Nanobody substitutions at a helical site on glutamate-ammonia-ligase adenylyltransferase

A phenylalanine on a target helix, contacted by all three CDR loops of the starting nanobody, marks this site. The target is glutamate-ammonia-ligase adenylyltransferase from Morganellaceae, possibly a single domain of it, and the binder is a 112-residue VHH. All structures and binding effects described here come from computation, not experiment.

Target sequence: MSANSVFQQLWDKAQCTFSTKLNELAPFSEREQQFFAFSPFATEHLRVNPHWLTEIRQTPPVSDEWQNYSSQLKQQLTHVDNEDDLMAILRQFRHQQLVRIAWSQFFQLCDTPCTLKQLSVLAETLISVAKDTLYQQCCQQWGTPCDSEGKPQPLLILGMGKLGGFELNFSSDIDLIFAYPENGVTQGGRRELDNAQFFTPIRAKTD

Starting nanobody: EVQLVESGGGLVQAGGSLRLSCVASGIDIDDELMAWYRQPPGNERDWVATIWGDESVYADSVKGRFTVSRDNAKNTLYLQMNSLEPEDTATYYCWDVLGDIWGQGTLVTVSS

Computed backbone of the complex, before any changes:
């Protein structure tokens, strides 16, 4: 079986995945066909979100794009007031940026250090935004956790697995360890909670 | 200089297992698009598996029996081959797809 035959077999599978979206996204250059042949992940997400491909074609990824992740994500969250929509937006943002990073890598718009930098910053941005948003929601509901002197206690995130080793990729899950600096009780809520009771729901939600 | 060096081939009985290694030098394979190909005696090279990040895709003939993986600390790509059949007899090559670099190959012979 020749290399062209294997490529065609993989591209045929990608075309089947695109299904009814195929005509909407056509034409595909030969390089684009190879990209989708090698990435079922990108194919599936662009089937569901075909306008992302239109955007990539019009505004190709740049090597320092990671500098804008935080501002772009926060803009998408401006009107979000519930946890389910928050998680959906975070998930969609992650998928969109992963597709852009894979594209940049495949079209050789960036080298390996640049690709790994983008993946690390993306993961850090998603974790930080999720933590801050959930912490603020819990503070609004239950009051601010404080130490024995009344100083607010932050939620700390310790990286684990591939994040801790800076080895993130397109399908990796992120394992997290949460910590808080001191035991104490919340202040400013309807009732007093110890800090362990406050932080337990946040740990569960960020998984 | 970029090099890929395969090892771990040899003679194995049908139903057996073997793990191939592909050690890369001059290139960091972390998150790279890498592949395994094989060339049966007297035949063209056939695709076996592709790995890109953690996403792995397999030829139908090896699905469920072969597993591609990588160890970034050792800069090494692996192919774990289980439930080997005589039809798996071939020279196995690793390939850096975007750099278009091939290894020298390692011979696997599966006896019945």
């Amino acid at each position: 079986m020749s290399a062209n035959s294997v490529f065609q077999q993989l591209w045929d599978k990608a075309q089947c995945t695109f299904s009814t979206k195929l005509n909407e996204l056509a034409p595909f250059s030969e390089r684009e066909q190879q990209f989708f042949a090698f990435s079922p992940f990108a194919t599936e997400h662009l089937r569901v979100n075909p306008h992302w491909l239109t955007e990539i074609r019009q505004t190709p990824p740049v090597s320092d794009e990671w500098q804008n992740y935080s501002s772009q994500l926060k803009q998408q969250l401006t009107h979000v007031d519930n946890e389910d929509d928050l998680m959906a937006i975070l998930r969609q943002f992650r998928h969109q940026q992963l597709v852009r990073i894979a594209w940049s890598q495949f079209f050789q718009l960036c080298d390996t250090p640049c690709t790994l930098k983008q993946l690390s910053v993306l993961a850090e941005t998603l974790i930080s935004v999720a933590k801050d948003t959930l912490y603020q929601q819990c503070c609004q509901q239950w009051g601010t956790p404080c130490d024995s002197e009344g100083k607010p206690q932050p939620l700390l995130i310790l990286g684990m697995g591939k994040l801790g080793g800076f080895e993130l990729n397109f399908s990796s899950d992120i394992d997290l360890i949460f910590a808080y600096p001191e035991n104490g009780v919340t202040q400013g809520g309807r009732r007093e909670l110890d800090n362990a009771q406050f932080f337990t729901p946040i740990r569960a939600k960020t998984d | 200089e970029v090099q890929l060096v395969e090892s771990g081939g040899g003679l194995v009985q049908a139903g057996g297992s073997l793990r191939l290694s592909c050690v890369a030098s001059g290139i960091d394979i972390d998150d790279e698009l890498m592949a395994w190909y094989r060339q049966p005696p007297g035949n063209e090279r056939d695709w076996v598996a592709t790995i890109w990040g953690d996403e792995s895709v397999y030829a139908d003939s090896v699905k469920g029996r072969f597993t591609v993986s990588r160890d970034n600390a050792k800069n090494t790509l692996y192919l774990q081959m289980n439930s080997l059949e005589p039809e798996d007899t071939a020279t196995y090559y690793c390939w850096d797809v975007l750099g278009d670099i091939w290894g020298q190959g390692t011979l696997v012979t599966v006896s019945s």

Numbering is sequential along each chain and follows no antibody scheme. The phenylalanine is target Phe38, met by binder Leu33, Thr50, Trp52 and Val97. Every substitution is made in the binder and compared with the working design, the best so far, which is initially the starting nanobody.

Design 1. Changing leucine 33 to tryptophan in CDR1 makes predicted affinity fall sharply. The leucine rests against target Phe38 and Phe106, and the indole additionally reaches Phe35 and Ser39. Binder Trp52, however, loses target Phe35, Phe38 and Ser39 while gaining Ile101. The two tryptophans appear to compete for one surface.

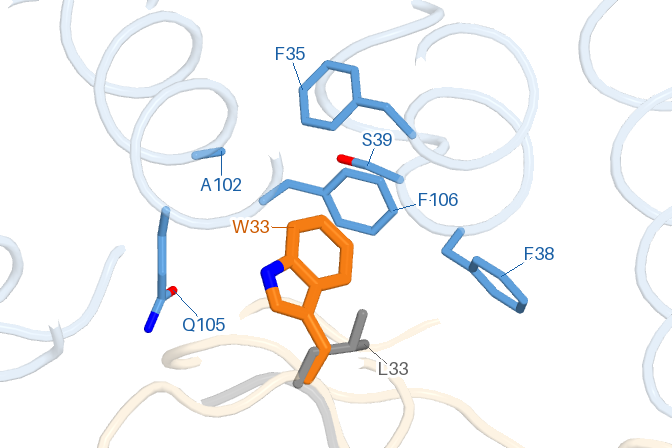
Leucine 33 to tryptophan near target Phe35, Phe38, Ser39 and Phe106, with the old side chain gray, the new one orange and target residues blue. Dashes in these pictures mark polar contacts in a single prediction; a bond that most other predictions lack is treated as absent in the text.

Design 2. With glutamate 32 to arginine in CDR1, the design scores far below the working design. The glutamate hydrogen-bonds to target Thr112, whereas the variant cannot be placed reliably on the target. A longer side chain of opposite charge may be unable to keep that bond.

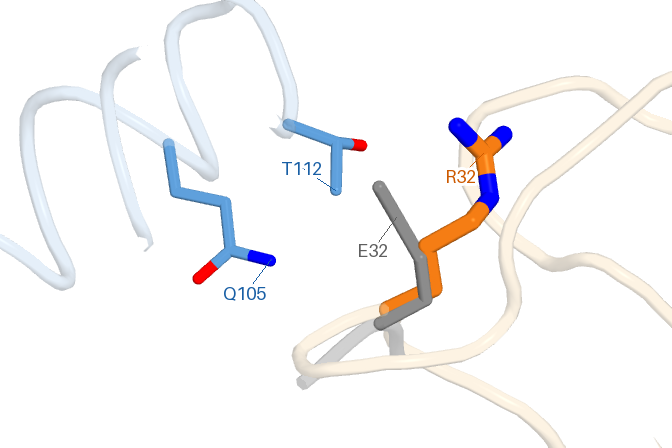
Glutamate 32 to arginine near target Gln105 and Thr112, with the variant overlaid on the earlier pose.

Design 3. Glycine 53 to leucine in CDR2 sends computed binding steeply down. The glycine only grazes target Phe170, while the leucine meets target Leu119 in a different binding pose. The original arrangement probably lacks room for a bulky side chain here.

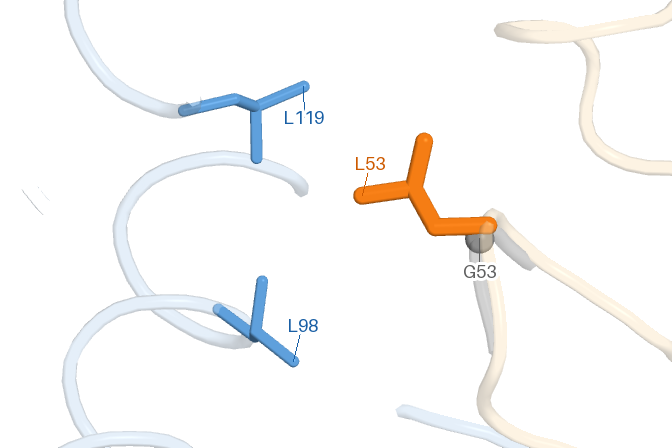
Glycine 53 to leucine near target Leu98 and Leu119, with the old binder overlaid on the new pose.

Design 4. Combining leucine 33 to valine with aspartate 54 to lysine in CDR2, this design is predicted to bind much more weakly. No dependable pose emerges. Valine may fall short of target Phe38 and Phe106, and lysine puts a positive charge where the aspartate forms a salt bridge with target Lys162. The two effects cannot be separated.

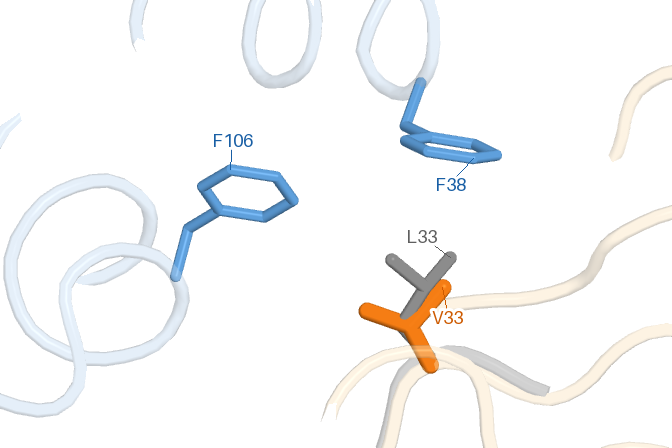
Leucine 33 to valine beside target Phe38 and Phe106, superimposed on the earlier pose.

Design 5. When aspartate 30 to asparagine in CDR1 accompanies leucine 98 to methionine in CDR3, the modelled interface deteriorates severely. The original residues contact target Leu116 and the Gln105/Phe106 pair, respectively. Both substitutions are chemically mild, and with the variant's placement uncertain, contacts offer no explanation.

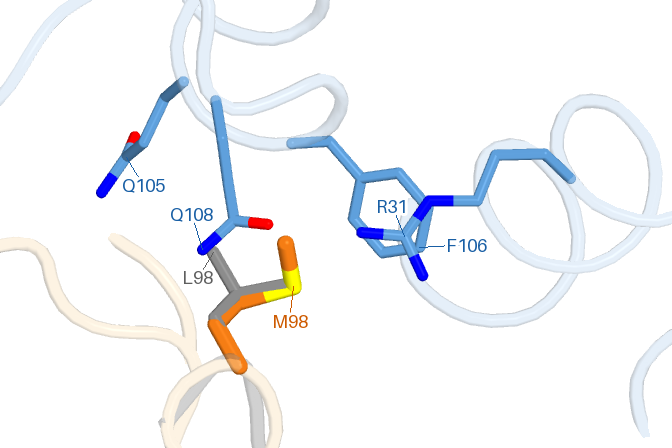
Leucine 98 to methionine near target Arg31, Gln105, Phe106 and Gln108, superimposed on the earlier pose.

Design 6. Leucine 33 to phenylalanine, together with tryptophan 52 to aspartate in CDR2, brings a large fall in predicted affinity. The complex is no longer modelled with confidence. Trp52 ordinarily lies against target Phe35, Phe38, Ser39, Ala102, Gln105 and Phe106 and hydrogen-bonds to Gln105. A small carboxylate seems ill suited to this largely nonpolar pocket, although the phenylalanine may also contribute.

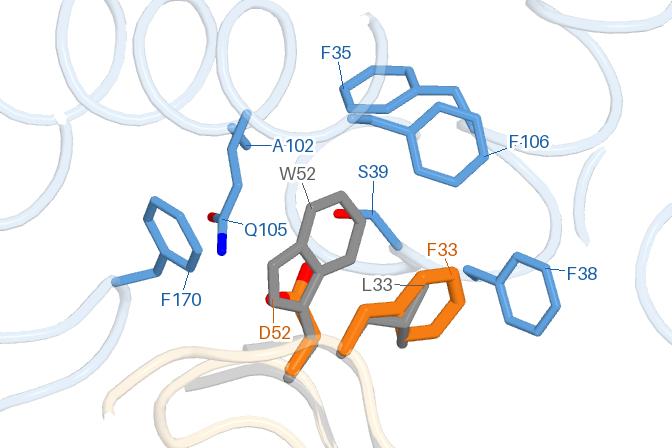
Tryptophan 52 to aspartate and leucine 33 to phenylalanine near target Phe35, Phe38, Gln105 and Phe106, overlaid on the earlier pose.

Design 7. Computed binding goes far down with glutamate 55 to arginine in CDR2. The glutamate lies along target Pro40 and Phe41 and hydrogen-bonds to the Phe41 backbone. Arginine's side chain cannot accept a bond from a backbone amide, which may be why the variant finds no settled position.

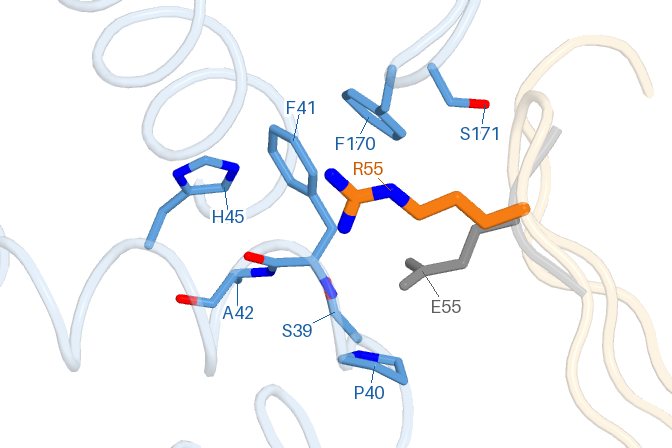
Glutamate 55 to arginine near target Pro40, Phe41 and Phe170, superimposed on the earlier pose.

Design 8. The pairing of aspartate 28 to asparagine in CDR1 and glycine 53 to threonine scores far below the working design. Asp28 only brushes target Thr112 and Leu116, and the variant's pose is unreliable. Crowding at position 53 would agree with design 3, but this pair does not isolate it.

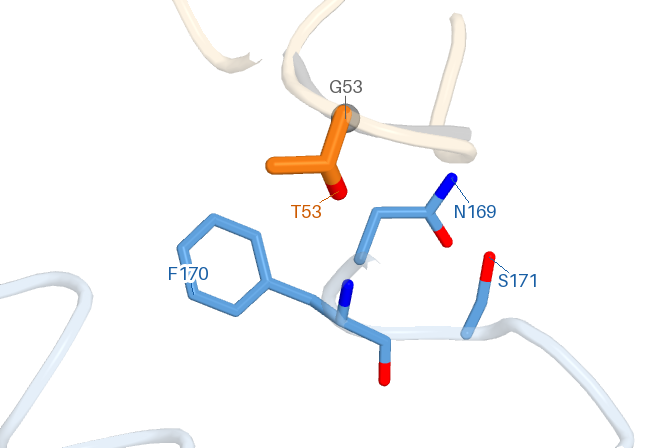
Glycine 53 to threonine near target Asn169, Phe170 and Ser171, overlaid on the earlier pose.

Design 9. After leucine 33 to arginine, the nanobody is predicted to bind far more weakly. Leucine's contacts with target Phe38 and Phe106 give way to an uncertain pose. Arginine is long and charged, and the results at this position together suggest a close-fitting nonpolar space.

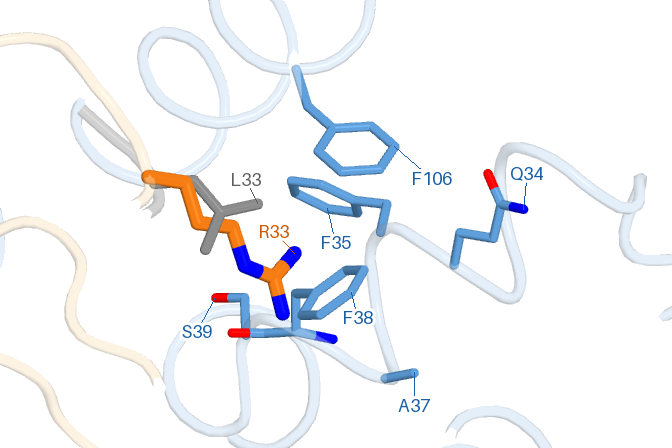
Leucine 33 to arginine near target Phe35, Phe38 and Phe106, superimposed on the earlier pose.

Design 10. Aspartate 54 to histidine leaves predicted affinity essentially unchanged. Histidine still touches target Asn169 but loses both the hydrogen bond to it and the salt bridge to target Lys162. Those polar interactions apparently add little net benefit, perhaps because water competes for them. The aspartate stays.

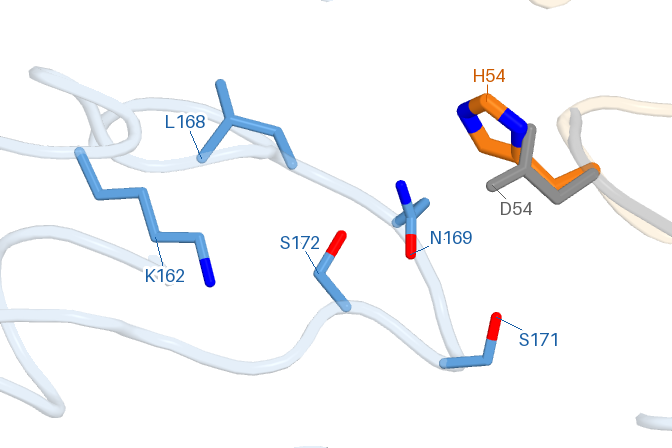
Aspartate 54 to histidine near target Lys162, Leu168, Asn169 and Ser171.

Design 11. With aspartate 30 to serine and leucine 98 to asparagine, the modelled interface deteriorates greatly. No trustworthy placement is found. Asparagine is a plausible cause, since it puts a polar amide where leucine covers target Gln105 and Phe106, but the serine's share is unknown.

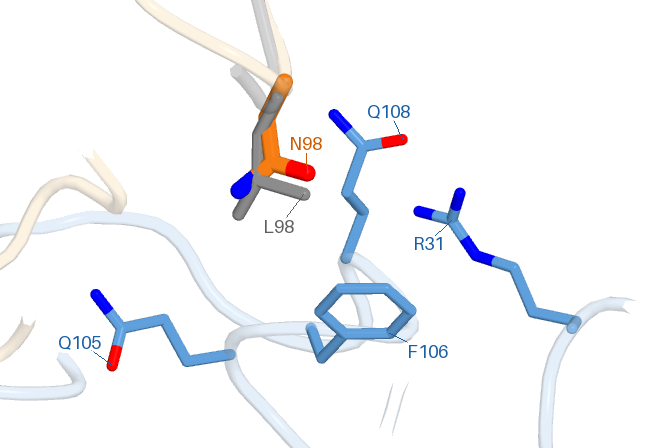
Leucine 98 to asparagine near target Gln105, Phe106 and Gln108, overlaid on the earlier pose.

Design 12. Aspartate 31 to asparagine in CDR1 makes predicted affinity rise. The residue keeps its backbone hydrogen bond to target Gln105 but exchanges contact with target Leu116 for the loop residues Glu167 and Leu168, and it hydrogen-bonds to the backbones of Phe166 and Leu168. The amide can donate as well as accept hydrogen bonds and carries no charge to repel Glu167, which probably explains the gain. This becomes the working design.

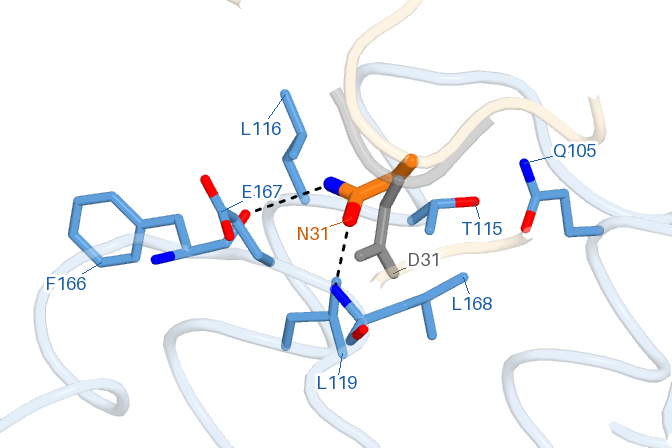
Aspartate 31 to asparagine near target Gln105, Leu116, Phe166, Glu167 and Leu168.

Design 13. Tryptophan 52 to phenylalanine scores far below the new working design. Here the tryptophan fills its original pocket and also touches target Leu168, while the variant has no reliable pose. Phenylalanine is smaller and lacks the ring nitrogen that can bond to target Gln105, so aromatic character alone seems insufficient.

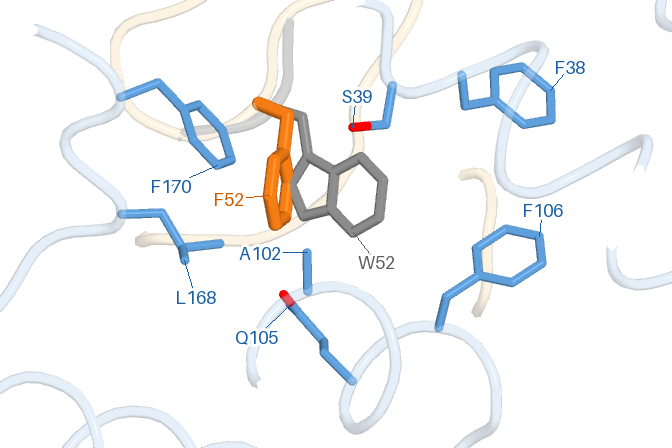
Tryptophan 52 to phenylalanine near target Phe38, Gln105, Phe106 and Leu168, superimposed on the earlier pose.

Design 14. On changing valine 97 to serine in CDR3, computed binding goes down heavily. The valine rests on target Phe38, and the serine variant cannot be docked convincingly. A small hydroxyl side chain presumably covers the ring poorly, though a change in CDR3 shape is also possible.

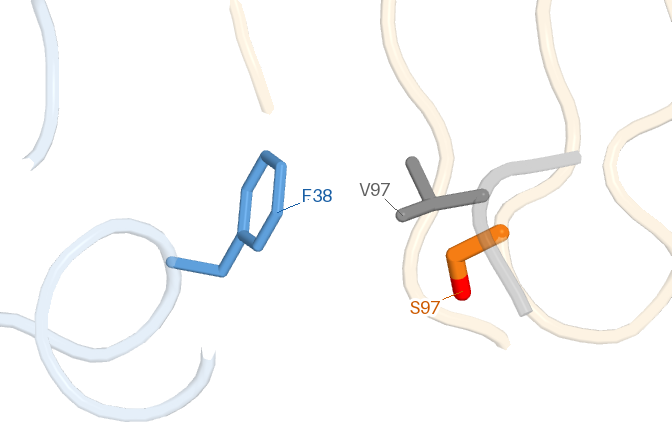
Valine 97 to serine beside target Phe38, overlaid on the earlier pose.

Design 15. Carrying aspartate 30 to valine and leucine 98 to isoleucine, the nanobody is predicted to bind more tightly. In the working design, Asp30 sits close to the like charge of target Glu167, whereas valine makes an uncharged contact with it. Isoleucine keeps target Gln105 and Phe106 and adds Gln108, and binder framework Tyr37 gains a hydrogen bond to the backbone of target Val6. Relieved repulsion and better packing may both help, but neither substitution is tested alone. Both join Asn31 in the working design.

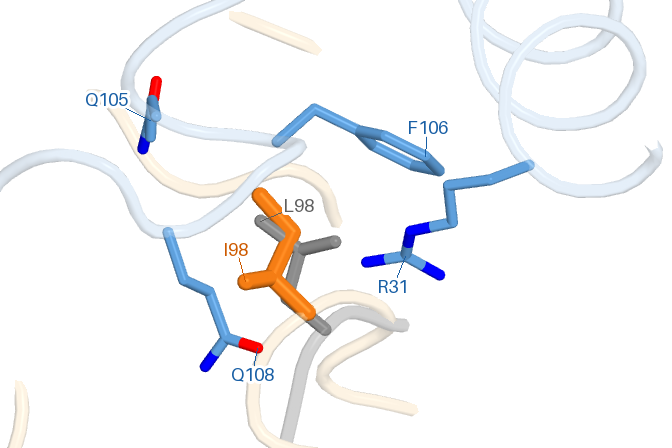
Leucine 98 to isoleucine near target Arg31, Gln105, Phe106 and Gln108.

Design 16. Valine 30 to isoleucine scores about level with the working design. Both side chains lie against target Glu167, and binder Glu32 regains its hydrogen bond to target Thr112 without evident benefit. The extra carbon appears to add little, and valine is kept.

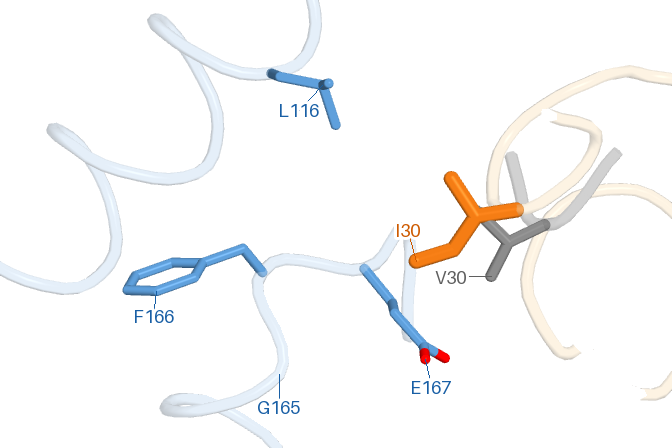
Valine 30 to isoleucine near target Leu116, Phe166 and Glu167.

Design 15 is the best overall, combining aspartate 30 to valine, aspartate 31 to asparagine and leucine 98 to isoleucine. Its interface is modelled with confidence, and its predicted affinity is far above that of the starting nanobody.

Final nanobody: EVQLVESGGGLVQAGGSLRLSCVASGIDIVNELMAWYRQPPGNERDWVATIWGDESVYADSVKGRFTVSRDNAKNTLYLQMNSLEPEDTATYYCWDVIGDIWGQGTLVTVSS

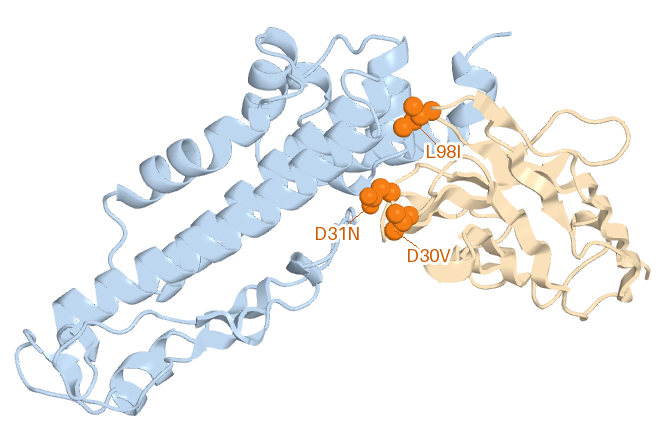
The final complex, with the target pale blue, the binder pale orange and side chains that differ from the start as orange spheres.

The predictions favor a binder that covers the target's Phe38 and Phe106 surface with closely fitted nonpolar side chains: tryptophan at 52, leucine at 33, valine at 97 and leucine or isoleucine at 98. Beside the target's Phe166 to Leu168 loop, they favor uncharged residues, with asparagine at 31 for backbone hydrogen bonds and valine or isoleucine at 30, the latter two tested only alongside Ile98. Binder Glu55, which bonds to the target Phe41 backbone, Glu32 and the small Gly53 are best retained, while position 54 accepts aspartate or histidine. In the final model, framework Tyr37, Trp47 and Asp60 also engage the target helix from Val6 to Lys13, though none is varied. The predictions argue against shrinking Trp52, adding bulk at 33 or 53, making 97 polar, placing arginine at 32, 33 or 55, and leaving acidic side chains next to target Glu167.